# Side-chain swaps in a minibinder against a molybdopterin converting factor subunit

The target was the small subunit of molybdopterin converting factor from Thermoproteus.

Target sequence: MRVKVRIMAPLYFGLDSVDQIRLELELPEGSTVEDVIDKIDSLYKGFKNKIIKNNKIIDMHDILVNGRSIDFLEGLKTKIKDNDLIIIVSPFGG

Starting binder: SRRERGRRILKQTRELLAEYSEAGKDLTPEDIQQNKAKARRFAKVNPAITRAVRQAKRARSDEELADILAGPSFEAVPIASLLLPPLQ

Predicted complex (target, then binder):
């Protein structure tokens, strides 16, 4: 299945760009938000450590699945679907 | 150039807001209010978000918005875009 990812503050996440990062990722059926994060980390080493600590999203960061924060879903275990839009945000810039 | 960067960021922010609106077309008013409440908490942690909202509200053209986005507030604007009607 394929998902759309938008990373809003890429310099904060250690990604070498001032522009938002726009990705389309292929993932197995049944994948979760955490699997999306792991896939991004495989492309951009160190990304996961910038958004996850102690198996939770770091405070004041967020991940939106089709406009809903994972805080109001199943957190990192939220299942994703084909063509989901995933927005990753931090209140801190690079 | 700096102005060209600001125009690029403005275009990308508007494209994101359109994608967000389409993907979230089934969001309830309560869902939207929860998103806005979280954005306000982000603005409390990072005052640059509040300044970016105020500057963007005063902007009278896309060139003024691009200048704001080319400046030191550009990292704050992605979060603020969930609160800013002028960027929609």
């Amino acid at each position: 299945m394929r998902v759309k990812v938008r990373i809003m503050a890429p310099l904060y996440f250690g990604l070498d760009s001032v522009d938002q990062i726009r990705l389309e990722l292929e993932l197995p059926e049944g994948s979760t938000v955490e699997d999306v994060i792991d896939k991004i980390d495989s492309l951009y080493k160190g990304f996961k450590n910038k958004i996850i600590k102690n198996n939770k999203i770091i405070d004041m960061h967020d991940i939106l699945v089709n406009g809903r924060s994972i805080d109001f879903l199943e957190g990192l275990k939220t299942k994703i679907k084909d063509n989901d839009l995933i927005i990753i945000v931090s209140p801190f810039g690079g | 150039s700096r102005r060209e960067r600001g125009r690029r960021i403005l275009k990308q922010t508007r494209e994101l807001l359109a994608e967000y609106s389409e993907a979230g077309k089934d969001l309830t008013p309560e869902d939207i209010q929860q998103n806005k409440a979280k954005a306000r908490r982000f603005a409390k942690v990072n005052p640059a978000i509040t300044r970016a909202v105020r500057q963007a509200k005063r902007a009278r053209s896309d060139e003024e918005l691009a200048d704001i986005l080319a400046g030191p507030s550009f990292e704050a604007v992605p979060i603020a875009s969930l609160l800013l009607p002028p960027l929609q």

All structures and binding outcomes here were predicted by computer, and none was measured.

## L16Q and E19D

Swapping L to Q at position 16 and E to D at position 19 of the binder was predicted to weaken binding greatly. In helix 1, L16 had rested against target R6, M8 and I87, while E19 formed salt bridges with target R6 and R22. The variant could not be placed reliably, so poorer nonpolar packing and a shorter reach to the arginines were only possible causes. The starting design remained the template, the best design so far and the basis for the next variant.

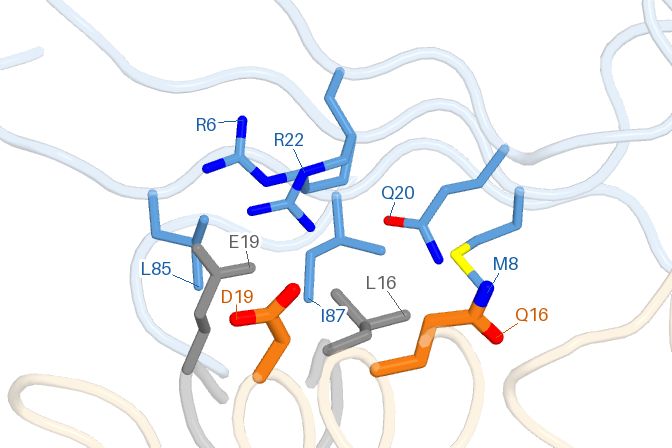
L16Q and E19D laid onto the earlier pose, with old side chains gray, new ones orange, and target residues including R6, M8, R22 and I87 blue. Throughout, dashed lines are the polar contacts of just the one model drawn; a bond that most other predictions lack is treated as absent in the text.

## Q34F and P78D

With Q to F at position 34 and P to D at position 78, predicted affinity was essentially unchanged. In helix 2, F34 kept the glutamine's contact with target F72 and also reached target S69 and D71. In helix 5, D78 lay against target M8 as the proline had. Contacts elsewhere were both gained and lost, and neither swap was kept.

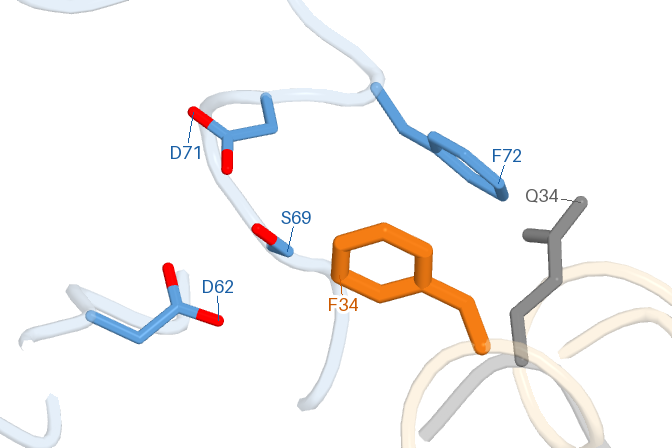
Q34F beside target D62, S69, D71 and F72.

## Y20I and F42R

The variant with Y to I at position 20 and F to R at position 42 underperformed in silico and was dropped. Binder I20 kept the contact with target I87 but lost target G67. In helix 2, F42 had packed against target M60 and P91, whereas arginine only grazed target M60 and D62. A charged side chain probably suited this largely nonpolar patch poorly.

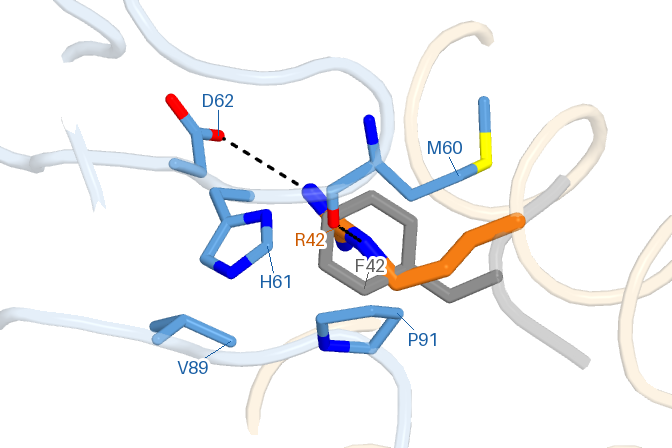
F42R near target M60, H61, D62, V89 and P91.

## F74L and P78F

Changing F to L at position 74 and P to F at position 78 was predicted to boost binding. In helix 5, F74 had only brushed target V18, but leucine settled against target M8, D19 and Q20. Binder position 78 traded target M8 for I87. Together, the new hydrophobic side chains may have seated the helix better. This variant became the template.

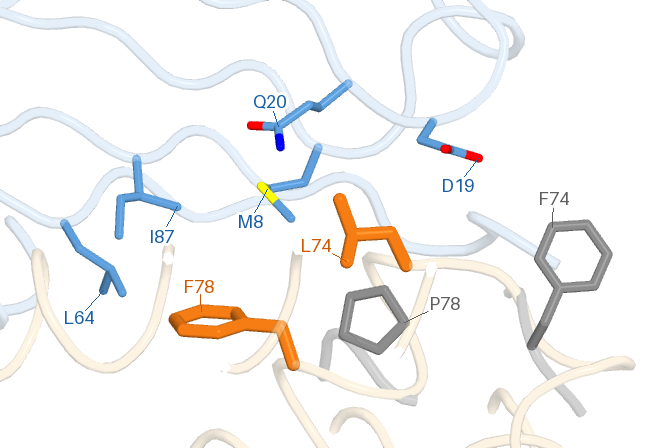
F74L and P78F, with the old binder laid onto the new pose, near target M8, D19, Q20, L64 and I87.

## Q34R and L69Y

After swaps of Q to R at position 34 and L to Y at position 69, predicted affinity increased. Binder R34 lay against target F72 as glutamine had, and position 69 in helix 4 had no lasting target contact before or after. Binder S73 gained hydrogen bonding to the backbone of target G94, suggesting an indirect effect that could not be assigned to either swap. Both were carried forward.

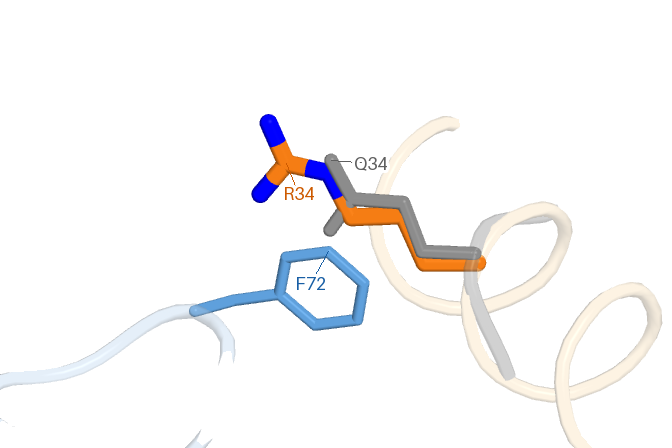
Q34R beside target F72.

## E19Q and R34H

Swapping E to Q at position 19 and R to H at position 34 was predicted to diminish binding. Neutral Q19 hydrogen-bonded to target R6 but gave up the salt bridges to target R6 and R22. Binder H34 stayed on target F72 and added a hydrogen bond to target D71. The lost charge pairing may have outweighed that addition, and the template was retained.

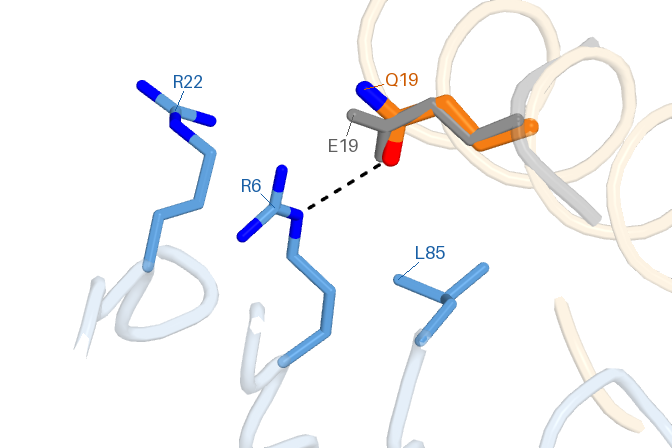
E19Q near target R6, R22 and L85.

## N46E and F78Y

A variant carrying N to E at position 46 and F to Y at position 78 underperformed badly in silico and was discarded. The binder's loop residue N46 had hydrogen-bonded to the backbone of target P91, and F78 had touched target I87. No dependable pose emerged. Glutamate cannot donate a hydrogen bond as asparagine can, and tyrosine brings a hydroxyl to a nonpolar contact, so either swap could have been responsible.

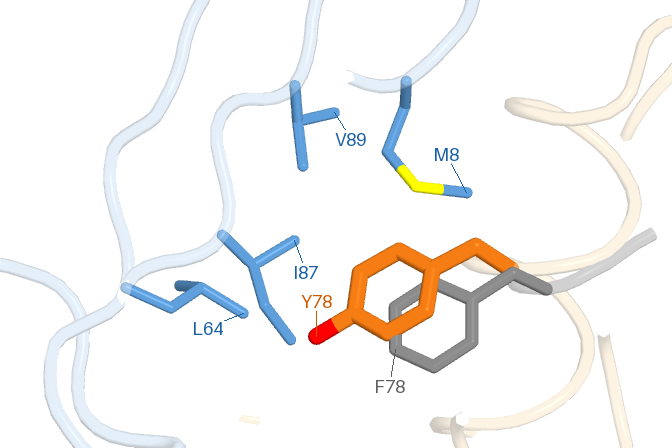
F78Y with target M8, L64, I87 and V89.

## V53A and P85M

The pairing of V to A at position 53 and P to M at position 85 was predicted to strengthen binding. Neither binder position, in helix 3 and a loop respectively, made steady contact with the target before or after, so their own contacts did not explain the gain. Elsewhere, binder F42, S73 and E75 picked up target S90, G93 and A9, respectively. Both swaps joined the template.

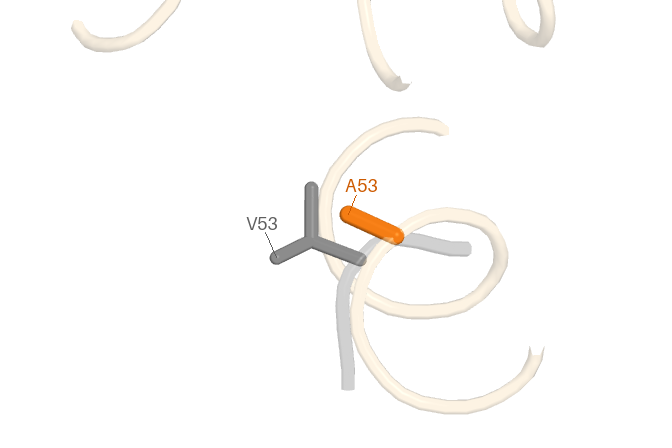
V53A, with no target residue near enough to be drawn.

## L16F and F42I

With L to F at position 16 and F to I at position 42, predicted affinity decreased sharply. Binder F16 kept target R6 and M8 and added I87. Binder F42 had spanned target M60 to D62 and V89 to P91, but isoleucine reached only P91. Losing the broad ring seemed the likelier cause, although it was not tested alone. Neither swap was kept.

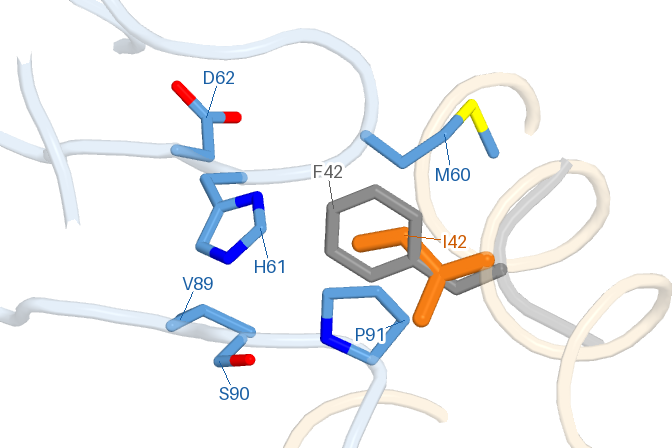
F42I among target M60, H61, D62, V89, S90 and P91.

## L27R and N35R

Changing L to R at position 27 and N to R at position 35 was predicted to diminish binding severely. In the binder's loop, L27 had covered target G67 and R68. Arginine there hydrogen-bonded to the backbone of target N66 but left G67 and lay against the similarly charged target R68. Binder R35 lost the asparagine's hydrogen bond to the backbone of target G67. Long cationic side chains probably fitted this target loop poorly, and the template stood.

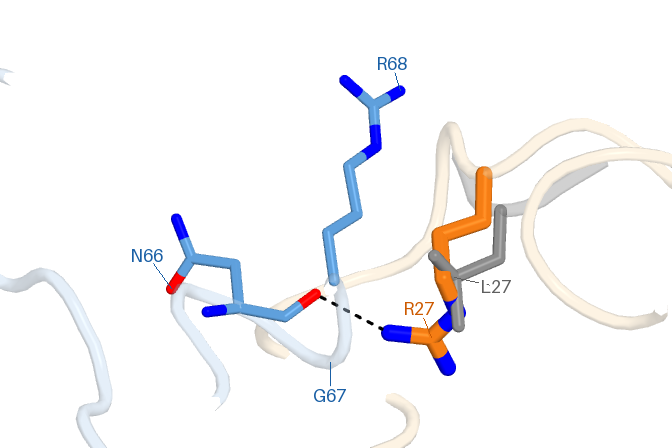
L27R beside target N66, G67 and R68.

## E19K and A76L

The swaps E to K at position 19 and A to L at position 76 were predicted to weaken binding and were not kept. Lysine replaced the salt bridges to target R6 and R22 with a positive charge close to R6, which was probably repulsive. Binder L76 reached target P91, G93 and G94, where alanine had only skimmed G94, but binder S73 lost contacts with those same glycines.

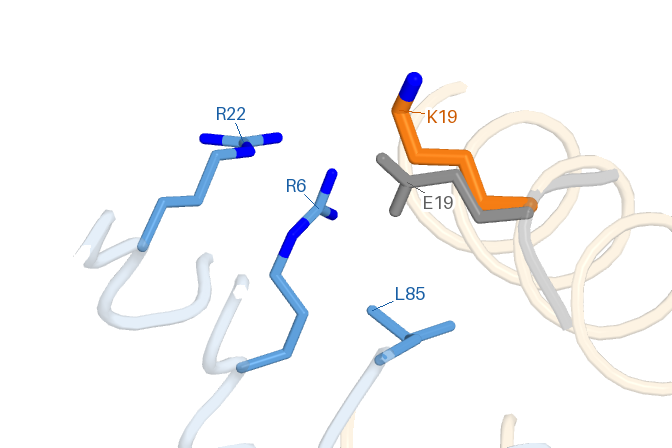
E19K near target R6, R22 and L85.

## R41K and I79V

Following R to K at position 41 and I to V at position 79, predicted affinity decreased. Binder K41 still lay against target M60 but lacked the arginine's salt bridge to target D59, perhaps because lysine is shorter. Position 79 made only glancing contact either way, while binder I9 and Q12 lost their hold on target D19. The template was unchanged.

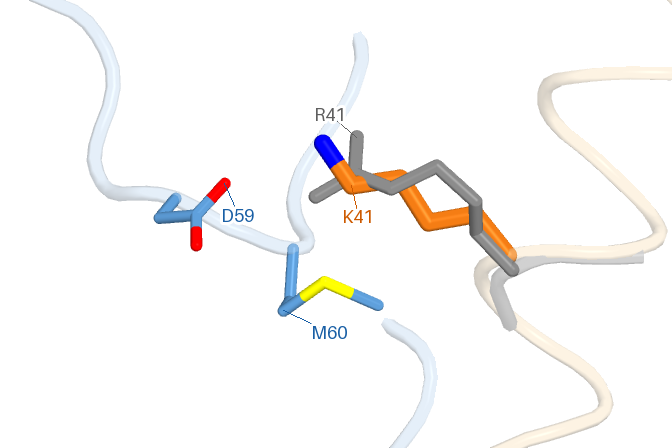
R41K beside target D59 and M60.

## L16M and R34E

The variant with L to M at position 16 and R to E at position 34 underperformed by a wide margin in silico and was set aside. Binder M16 kept target R6 and M8 and added I87, and E34 stayed against target F72, so these contacts explained little. Binder I9 and D31 lost packing against target D19 and R68, respectively. An acid at position 34 may also have been unfavorable near target D71.

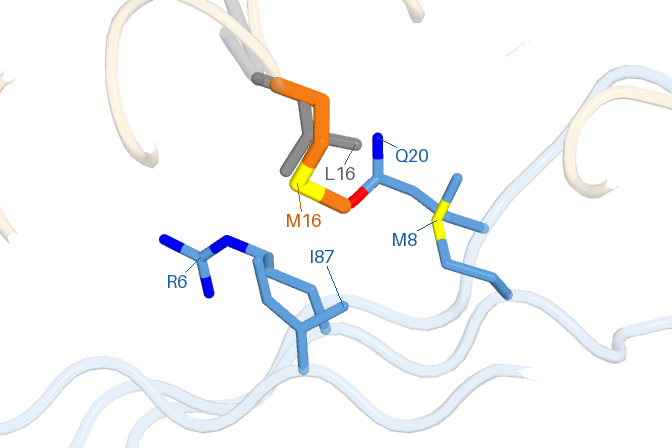
L16M near target R6, M8, Q20 and I87.

## L27G and E75D

Swapping L to G at position 27 and E to D at position 75 was predicted to weaken binding substantially. Glycine, having no side chain, gave up target G67 and R68. In helix 5, D75 kept target M8 and A9 and hydrogen-bonded to the backbones of target A9 and S90, but lost target V89, G93 and the S90 side chain. Both swaps plausibly removed useful reach, and neither was adopted.

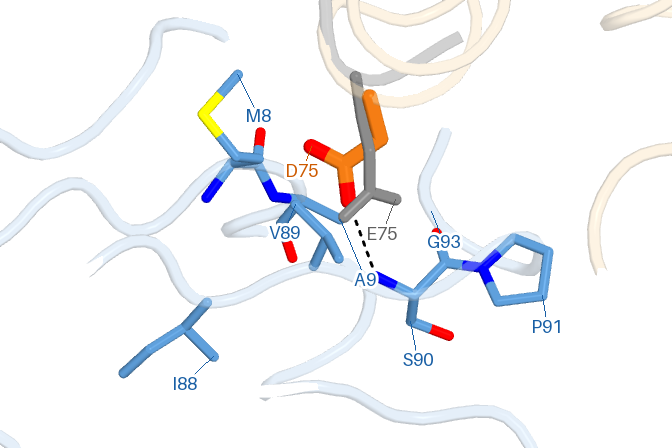
E75D among target M8, A9, V89, S90 and G93.

## L27D and F78V

With L to D at position 27 and F to V at position 78, predicted affinity decreased steeply. In the template, L27 had covered target G67 and R68, and F78 had rested on target I87 and V89. The variant had no trustworthy pose, but each swap removed hydrophobic bulk, a possible reason for the drop. The template was kept.

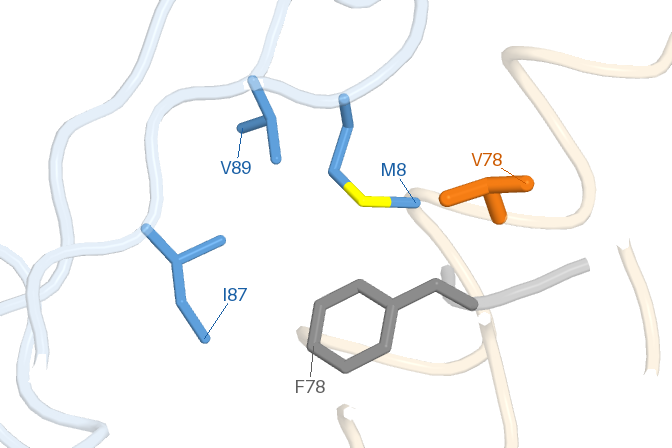
F78V with target M8, I87 and V89.

## K38R and F78M

Changing K to R at position 38 and F to M at position 78 was predicted to diminish binding greatly. Binder R38 kept the salt bridge to target D62 and touched target L64, but lost the bridge to target D71. Binder M78 left target I87 and V89 for Q20, and binder Q12 lost its hydrogen bonds to target D19 and Q20. Either swap could have contributed, and both were dropped.

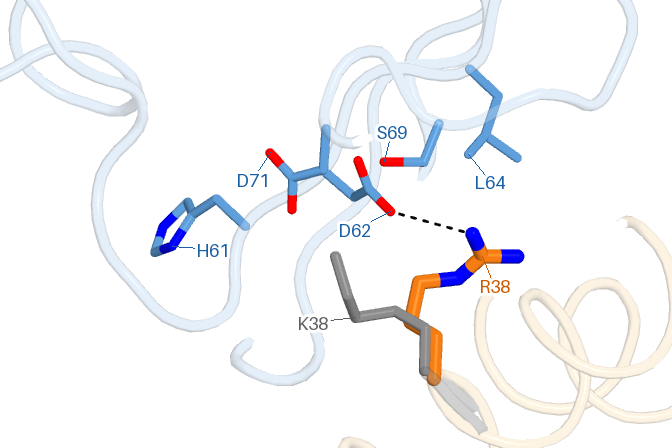
K38R near target H61, D62, L64, S69 and D71.

## The resulting design and what the target wanted

The best design overall was the template reached with V to A at position 53 and P to M at position 85, which also carried R34, Y69, L74 and F78. It far outperformed the starting binder in silico, and its interface was predicted with confidence.

Final binder: SRRERGRRILKQTRELLAEYSEAGKDLTPEDIQRNKAKARRFAKVNPAITRAARQAKRARSDEELADIYAGPSLEAVFIASLLLMPLQ

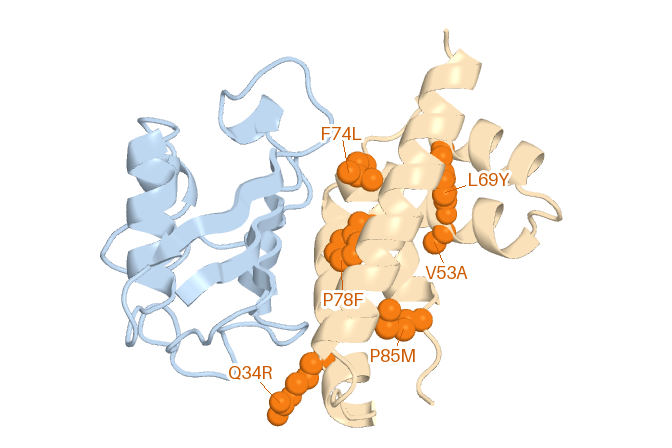
The whole final complex, with the target pale blue, the binder pale orange, and side chains that differ from the start as orange spheres.

Because swaps came in pairs, preferences at single positions were inferred. For packing, the predictions favored phenylalanine at binder position 42, across the target patch around M60 and P91, and leucine at position 27, over target G67 and R68. They also favored binder L74 together with F78, the former against target M8, D19 and Q20 and the latter on target I87 and V89. Leucine remained the preferred residue at position 16, against target R6 and M8.

Around these contacts, the predictions favored complementary charges: glutamate at binder position 19 for target R6 and R22, lysine at 38 for target D62 and D71, and arginine at 41 for target D59. Binder N35, N46, S73 and E75 supplied hydrogen bonds to the target's loop backbones, and binder R34 rested on target F72.

The predictions argued against removing or reversing the charge at binder position 19, placing a charge or glycine at 27, putting an acid at 34, and replacing phenylalanine at 42 or 78. Even conservative swaps at positions 38, 41 and 75 lost polar contacts and came with weaker predicted binding, suggesting that side-chain length and shape mattered alongside charge.